# Side-chain swaps in a 91-residue minibinder against ArsD

Target, arsenical resistance operon transcriptional repressor ArsD from Verrucomicrobiales bacterium (possibly one domain of it): MAKLFFILIFMKNIQVYDPALCCPTGVCGPSVDPDLVRVSALIAKLKKDGHSVERYNLGQQPTEFITNSVVKTVLAEEGVECLPLIFIDGQLVSRGEYPDLSVWNGWLEDGSPEI

Starting binder: HLSVFEQLSAADRAEVRRILDELRAYVKEHPDEEEFSPESQAEIRRLMNLLDKVKGGIKVFVKIIELLLGVKNGDPGKAQALENIIDRIEQ

Predicted structure:
């Protein structure tokens, strides 16, 4: 009972609009971007915790950036420096950087057992 | 009113023109496909990178992608707008 109720309160819908990365995973041939590897590991943890996480890459899925009217407007007004754009439950919560774990913890609510 | 294409080098303008001609031909030939091919996605990425070199280029890139989707959906107004953009590149 309490565990299922906790999971339902904890679940978030997360959408990440990435810049045009060389590789969507942050691994580009012999090159590894530690910040993007850290972000990928965080996203895997969020998915393991039961959150819905979708990522879009401007170089791979440019049409997704036009379909989302907020993304389209911000991108057209501010340029690629506005990316990444991060949405939680349909609300834009971050632009221009990937949030630190402490920011994610705030959005996931206090009491997450595995962070 | 600042012309984004005038800010590009002649070589970069030529590459933008080539990419737009290819993407325009692609969407006309494949009106029923839901997704761009992997080859077309690579060309879209290259187009974005070229336009990002100049002030206001991303705004033009967003407009171009909207127009390409309009051509794909059979919108004659967006098809004409795309033709006008391509003509401006030629000087």
């Amino acid at each position: 009972m309490a565990k299922l109720f906790f999971i339902l309160i904890f679940m978030k819908n997360i959408q990440v609009y990435d810049p045009a990365l060389c590789c969507p995973t942050g691994v580009c041939g012999p090159s590894v971007d530690p910040d993007l590897v850290r972000v990928s590991a965080l996203i895997a943890k969020l998915k393991k915790d039961g959150h819905s996480v979708e990522r879009y890459n401007l170089g791979q899925q440019p049409t997704e950036f036009i379909t989302n009217s907020v993304v389209k407007t911000v991108l057209a007004e501010e340029g690629v420096e506005c990316l990444p754009l991060i949405f939680i439950d349909g609300q834009l919560v971050s632009r221009g950087e990937y949030p630190d774990l402490s920011v994610w913890n705030g959005w996931l609510e206090d009491g997450s057992p595995e962070i | 009113h600042l012309s984004v294409f005038e800010q590009l080098s002649a070589a970069d303008r030529a590459e933008v023109r080539r990419i737009l001609d290819e993407l325009r031909a692609y969407v006309k030939e494949h009106p029923d496909e839901e997704e761009f091919s992997p080859e077309s996605q690579a060309e879209i990425r290259r187009l974005m990178n070229l336009l990002d070199k100049v002030k206001g280029g991303i705004k033009v890139f967003v407009k171009i992608i909207e127009l390409l989707l309009g051509v794909k959906n059979g919108d004659p107004g967006k098809a004409q707008a795309l033709e006008n953009i391509i003509d401006r590149i030629e000087q």

Every structure and every binding effect described here is calculated, not measured.

The site on the target combines two helical stretches, containing Pro62, Thr63 and Ile66 and then Lys72, Leu75, Ala76 and Val80, with loop residues Ala20 to Cys22, Leu58 to Gln61, and Gly79. It is mostly apolar, with polar glutamines at one edge and a positive charge at Lys72. The starting binder meets it with a loop residue, Phe36, and two helices. Helix 3 supplies Gln41, Ile44 and Met48; helix 4 supplies Ile58, Val62, Ile65, Glu66 and Leu69. Glu66 forms a salt bridge with the target's Lys72.

In each trial, swaps are made in the template, meaning the best design so far by prediction. A swap that improves on it is carried forward.

## 1. Lys59Met

The binder with Lys59Met is predicted to underperform the template, which stays as it was. Lys59 lies on the binder's helix 4 and makes only marginal contact with the target's Ala76. With Met59 the model yields no reliable placement against the target, so the new contacts cannot be read. The swap removes a positive charge, and that loss may contribute.

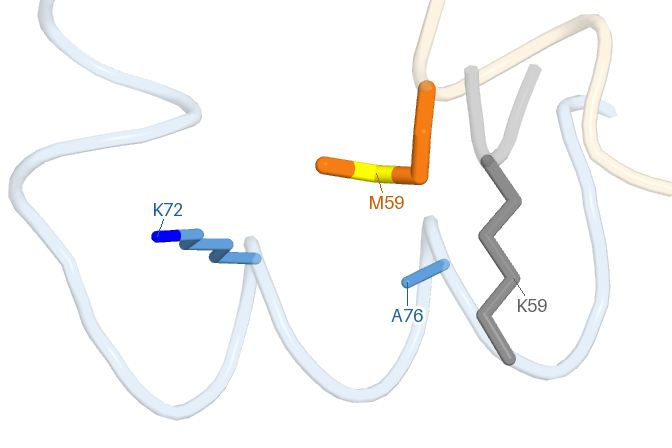
Close-up of Lys59Met, with the old side chain in gray, the new one in orange, and the target's Lys72 and Ala76 in blue. Throughout, dashed lines are the polar contacts of just the one model drawn; the text counts only contacts that most of the models share.

## 2. Asp52Asn

Asp52Asn versus the template: the variant is predicted to bind tighter, and it becomes the new template. Residue 52 is on the binder's helix 3, where both the old Asp and the new Asn just graze the target's Val80. The contacts therefore do not explain the gain. One inference is that a neutral side chain is easier to place beside an apolar valine than a charged one.

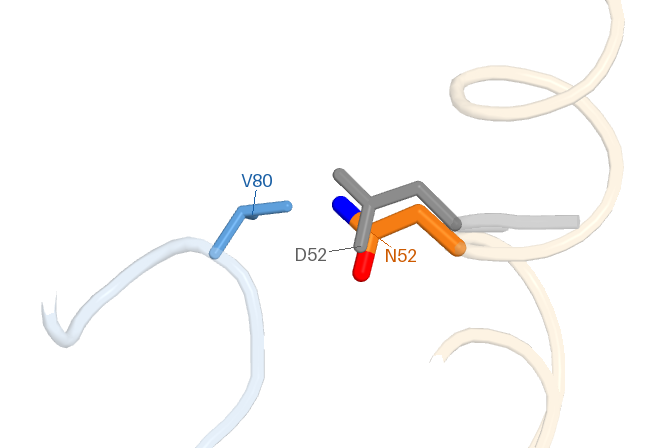
Close-up of Asp52Asn beside the target's Val80.

## 3. Val62Trp

When Val62Trp goes into the binder, predicted affinity for the target falls sharply, and the swap is dropped. Val62, on helix 4, nestles against the target's Ile66, Lys72, Leu75 and Ala76. The model cannot place the Trp62 variant with confidence, so its contacts are unknown. Tryptophan is far larger than valine, and a likely reason is that this closely packed position lacks room for it.

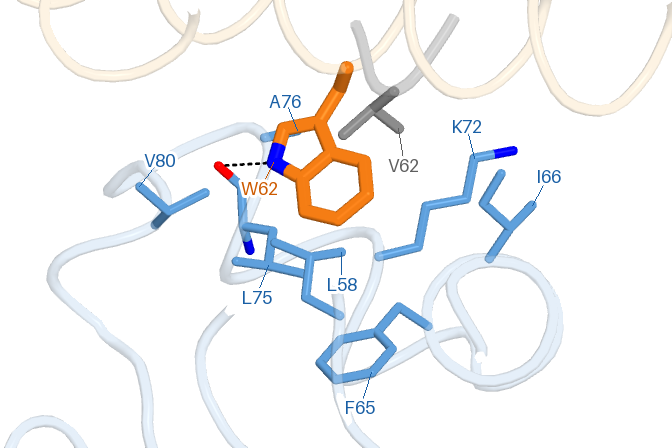
Close-up of Val62Trp with the target's Leu58, Phe65, Ile66, Lys72, Leu75, Ala76 and Val80.

## 4. Asp32Glu with Phe36Tyr

The binder with Asp32Glu and Phe36Tyr is predicted to outbind the template by a wide margin, and both swaps are carried forward. Residue 32, in a loop, has no steady contact with the target before or after. Residue 36, also in a loop, keeps its packing against the target's Pro62 but loses Thr63. Elsewhere, the binder's Glu35 gains a hydrogen bond and packing with the target's Gln61, while Leu69 loses Ile66. The new contacts at Gln61 may help, but the two swaps arrive together and neither can be credited alone.

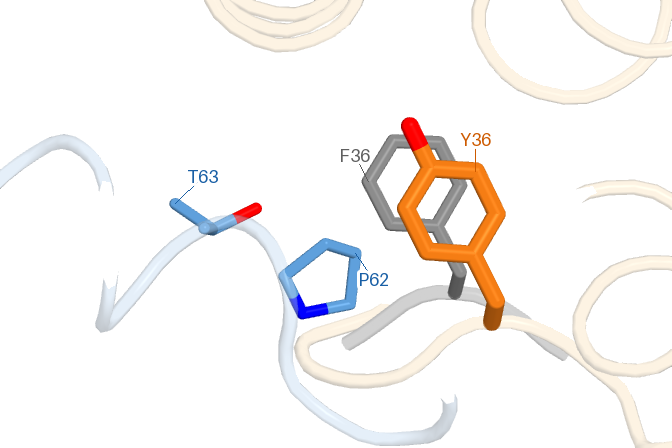
Close-up of Phe36Tyr with the target's Pro62 and Thr63.

## 5. Ile58Val

Ile58Val versus the template: the variant is predicted to bind more weakly, and the template is kept. Ile58 sits on helix 4 against the target's Leu75, Gly79 and Val80, and Val58 touches the same three residues. Leu69 gains contact with the target's Ile66, while Glu35 no longer packs on Gln61. Valine is smaller than isoleucine, so it probably fills this apolar spot less fully.

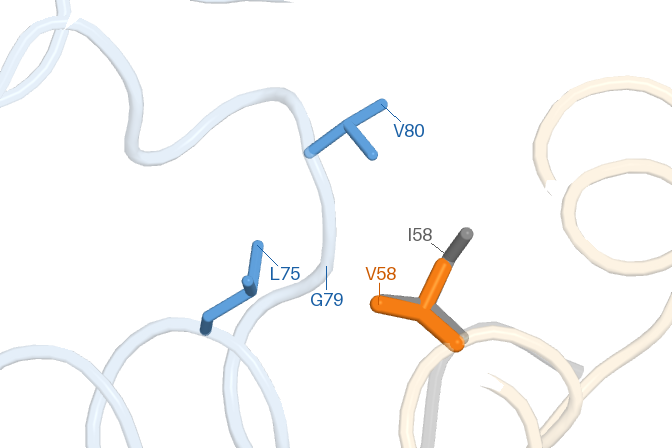
Close-up of Ile58Val with the target's Leu75, Gly79 and Val80.

## 6. Tyr36Arg

When Tyr36Arg goes into the binder, predicted affinity for the target drops steeply, and the swap is rejected. Tyr36 lies on the target's Pro62; Arg36 leaves that proline and rests on Gln61 instead. The binder's Glu35 loses its hydrogen bond to Gln61, and Met48 loses Val80. A plausible reading is that a charged, non-aromatic chain is a poor substitute for a ring beside proline.

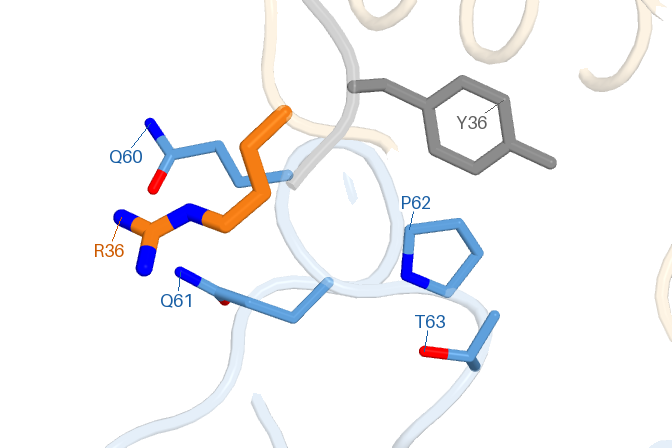
Close-up of Tyr36Arg with the target's Gln60, Gln61, Pro62 and Thr63.

## 7. Lys59Met with Phe61Met

The binder with Lys59Met and Phe61Met is predicted to fall far short of the template, which is unchanged. Both residues are on helix 4: Lys59 packs against the target's Ala76, and Phe61 against its Leu58. Neither methionine can be placed reliably in the model. The pair removes a charge and an aromatic ring at once, and this trial cannot say which loss matters more.

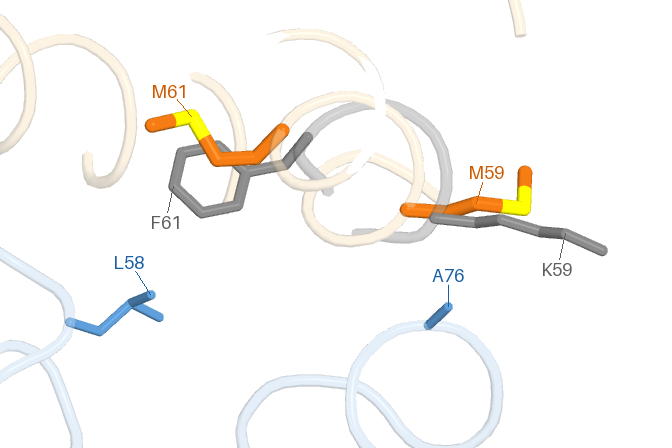
Close-up of Lys59Met and Phe61Met with the target's Leu58 and Ala76.

## 8. Tyr36Ile

Tyr36Ile versus the template: the variant is predicted to bind much more weakly, so Tyr36 remains. Ile36 still packs on the target's Pro62, as the tyrosine does. The losses lie nearby: Glu35 gives up both its hydrogen bond and its packing with the target's Gln61, and Gln41 gives up Gly59. Apolar contact with the proline is evidently not enough in the model, and the missing aromatic ring may be part of the reason.

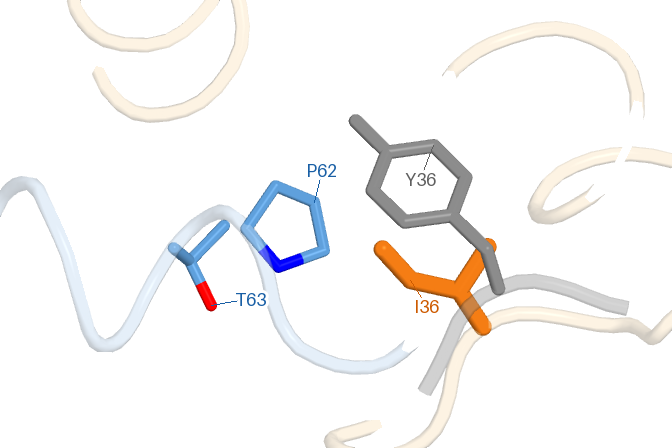
Close-up of Tyr36Ile with the target's Pro62 and Thr63.

## 9. Ile58Leu with Leu69Glu

When Ile58Leu and Leu69Glu go into the binder together, predicted affinity for the target falls heavily, and neither is kept. On helix 4, Ile58 packs against the target's Leu75, Gly79 and Val80, and Leu69 against its Thr63. The variant has no dependable pose to compare. Leu69Glu puts a negative charge in place of an apolar chain, which looks like the harsher change, but the pairing leaves the blame unassigned.

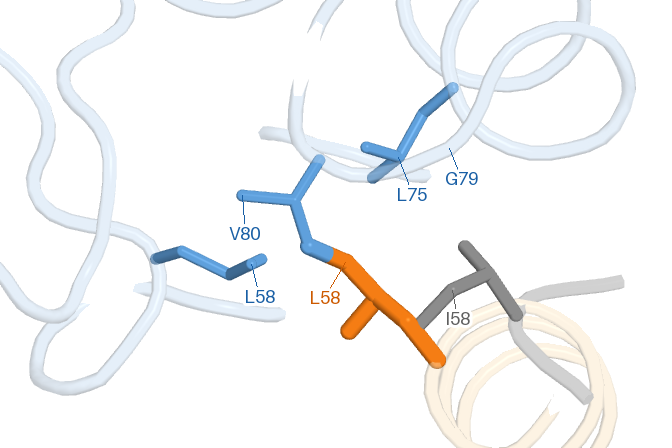
Close-up of Ile58Leu with the target's Leu58, Leu75, Gly79 and Val80.

## 10. Met48Val

The binder with Met48Val is predicted to outbind the template, and the swap is carried forward. Met48, on helix 3, packs against the target's Ala20, Leu58 and Val80; the shorter Val48 only brushes the same three. Ile44 gains contact with Gly59, while Glu35 loses its packing on Gln61. Lighter contact at the swapped position does not explain a gain. Perhaps the smaller side chain lets its neighbors settle better.

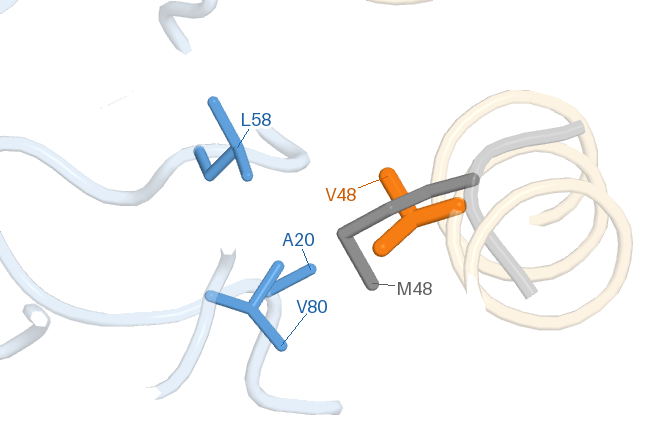
Close-up of Met48Val with the target's Ala20, Leu58 and Val80.

## 11. Ile58Met

Ile58Met versus the template: the two are predicted to bind about equally, and the template stays. Met58 keeps the contacts of Ile58 with the target's Leu75, Gly79 and Val80. The side chain of the binder's Asn52 gains a hydrogen bond to the backbone of Val80 and packs there, while Val62 loses Leu75. Methionine is also apolar and of similar bulk, which may be why it serves as well.

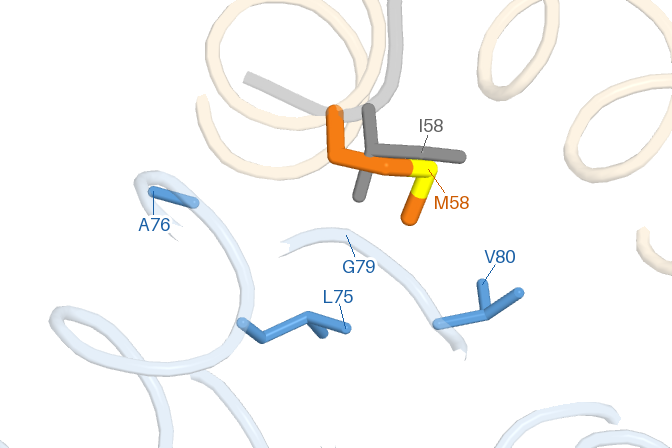
Close-up of Ile58Met with the target's Leu75, Ala76, Gly79 and Val80.

## 12. Ile65Glu

When Ile65Glu goes into the binder, predicted affinity for the target falls, and the swap is dropped. Ile65, on helix 4, packs on the target's Pro62 and Ile66; Glu65 keeps only Ile66, and the whole pose shifts. Ile44 gains Thr63 and Arg45 gains Gln60 and Pro62, but Tyr36 loses Pro62 and Gln41 loses Gly59 and Gln60. A negative charge probably sits poorly against this apolar patch.

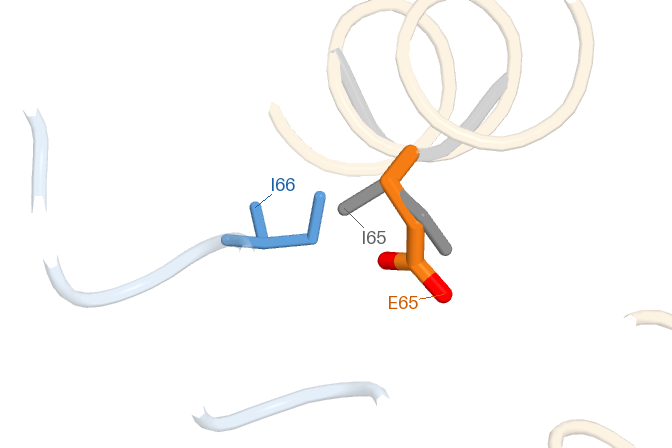
Close-up of Ile65Glu with the target's Ile66, the old binder laid onto the new pose.

## 13. Val48Trp

The binder with Val48Trp is predicted to underperform the template badly, and the template is retained. Val48 lightly touches the target's Ala20, Leu58 and Val80 from helix 3. With Trp48 the model finds no trustworthy arrangement, so no contacts can be compared. The size of tryptophan is the likeliest problem, since it is apolar like the valine it replaces.

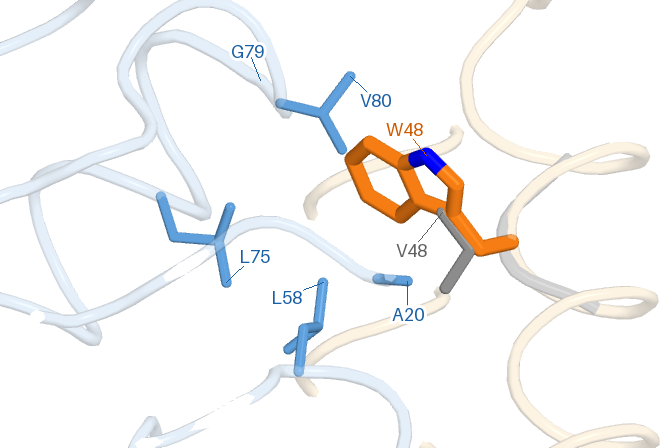
Close-up of Val48Trp with the target's Ala20, Leu58, Leu75, Gly79 and Val80, the variant laid onto the earlier design's pose.

## 14. Val48Leu

Val48Leu versus the template: predicted binding is about the same, so nothing is carried forward. Leu48 packs more firmly on the target's Leu58 than Val48 does. Around it, Arg45 trades Ala20 for Gly59, while Gln41 and Ile44 both lose Gly59. The gains and losses may roughly cancel, and leucine remains modest in size and apolar.

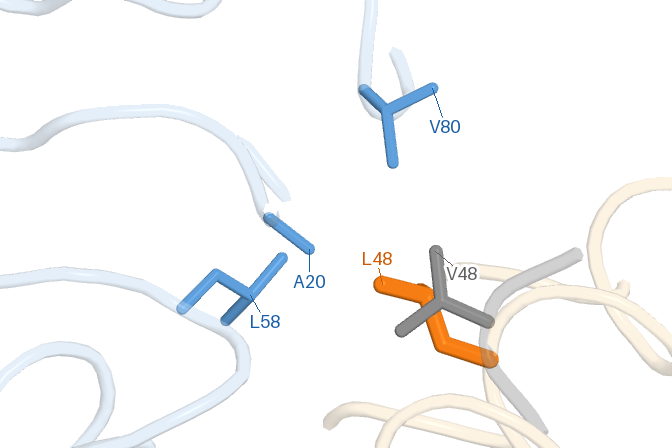
Close-up of Val48Leu with the target's Ala20, Leu58 and Val80.

## 15. Val62Asp with Ile65Met

When Val62Asp and Ile65Met go into the binder together, predicted affinity for the target collapses, and both are discarded. Val62 packs on the target's Lys72, Leu75 and Ala76, and Ile65 on its Pro62 and Ile66. The variant's pose is too uncertain to interpret. A charged Asp62 facing Leu75 and Ala76 is a reasonable suspect even with Lys72 nearby, but the trial does not separate the two swaps.

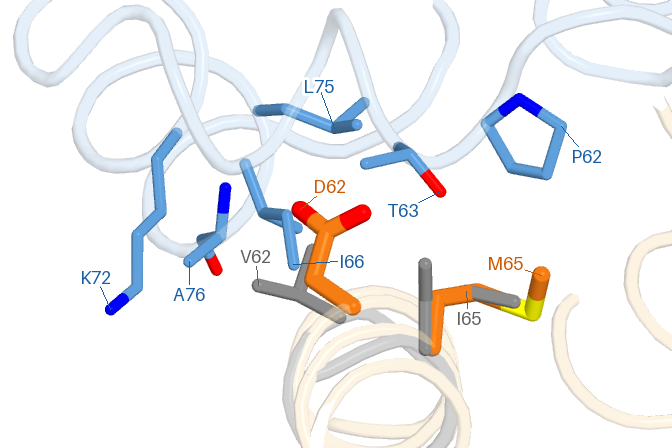
Close-up of Val62Asp and Ile65Met with the target's Pro62, Thr63, Ile66, Lys72, Leu75 and Ala76, the variant laid onto the earlier design's pose.

## 16. Val48Gln

The binder with Val48Gln is predicted to be far weaker than the template, which stands. Gln48 actually packs more closely than Val48 on the target's Leu58 and Val80, though Ile44 loses Gly59. More contact does not mean better binding here, presumably because a polar amide is poorly matched to these apolar neighbors.

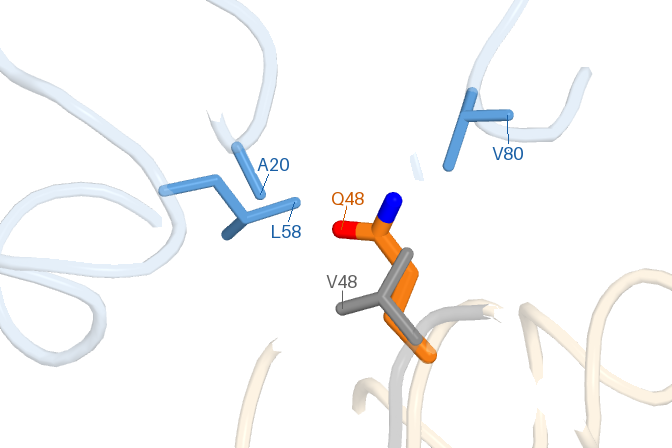
Close-up of Val48Gln with the target's Ala20, Leu58 and Val80.

## 17. Lys59Met

Lys59Met, made this time in the current template: the variant is predicted to bind much more weakly, and Lys59 stays. The lysine packs on the target's Ala76, whereas Met59 again has no pose worth trusting. The swap also fails in trial 1, on an earlier template, and loss of the positive charge remains a possible cause.

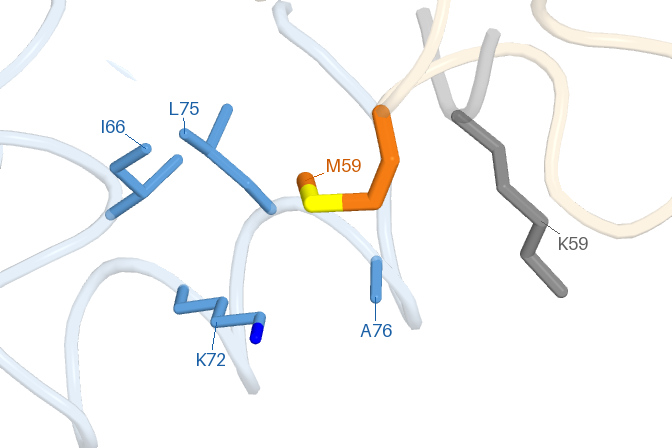
Close-up of Lys59Met with the target's Ile66, Lys72, Leu75 and Ala76.

## 18. Asn52Trp

When Asn52Trp goes into the binder, predicted affinity for the target falls steeply, and the swap is rejected. Asn52 only skims the target's Val80, while Trp52 packs on it properly. In exchange, Lys59 loses its contact with Ala76. The bulk of tryptophan probably disturbs its surroundings more than the added contact repays.

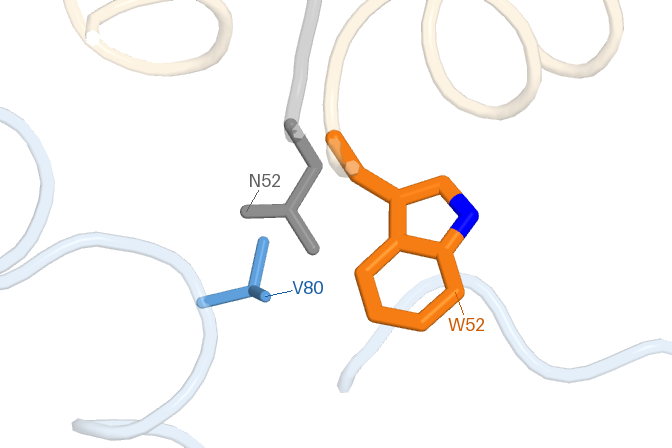
Close-up of Asn52Trp beside the target's Val80.

## The resulting design

The best design is the one reached in trial 10. It carries Asp32Glu, Phe36Tyr, Met48Val and Asp52Asn, and is predicted to bind far better than the starting binder.

Final binder: HLSVFEQLSAADRAEVRRILDELRAYVKEHPEEEEYSPESQAEIRRLVNLLNKVKGGIKVFVKIIELLLGVKNGDPGKAQALENIIDRIEQ

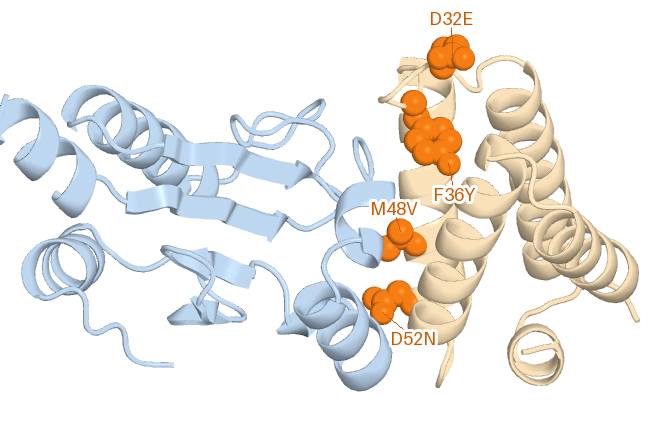
The whole final complex, with the target in pale blue, the binder in pale orange, and the side chains that differ from the start as orange spheres.

## What this target wants from a binder

The predictions favor a compact, apolar helix 4 on the binder. Val62 faces the target's Lys72, Leu75 and Ala76, and tryptophan there is strongly disfavored; aspartate fails too, though only tested alongside Ile65Met. At position 58, isoleucine and methionine do equally well against Leu75, Gly79 and Val80, and valine does worse. Leucine there is tested only with Leu69Glu, so it remains unresolved. Ile65, on Pro62 and Ile66, is preferred to glutamate.

Charge has its place. Lys59, beside Ala76, is worth keeping, since methionine loses on two templates. Glu66 pairs with the target's Lys72, but no trial tests it. Phe61 and Leu69 change only in combination, so their own importance is unproven.

On helix 3, position 48 favors a small or medium apolar chain near Ala20, Leu58 and Val80: valine or leucine, with methionine somewhat behind, and tryptophan and glutamine far worse. Position 52 favors asparagine over aspartate, and tryptophan is a poor choice. In the loop, Tyr36 against Pro62 clearly beats arginine and isoleucine, but its advantage over phenylalanine is not separated from Asp32Glu.

What the predictions advise against is oversized side chains at positions 48, 52 and 62, and polar or charged ones where the target is apolar. They also caution against counting contacts alone: Gln48 and Trp52 both touch the target more and are still predicted to bind far worse.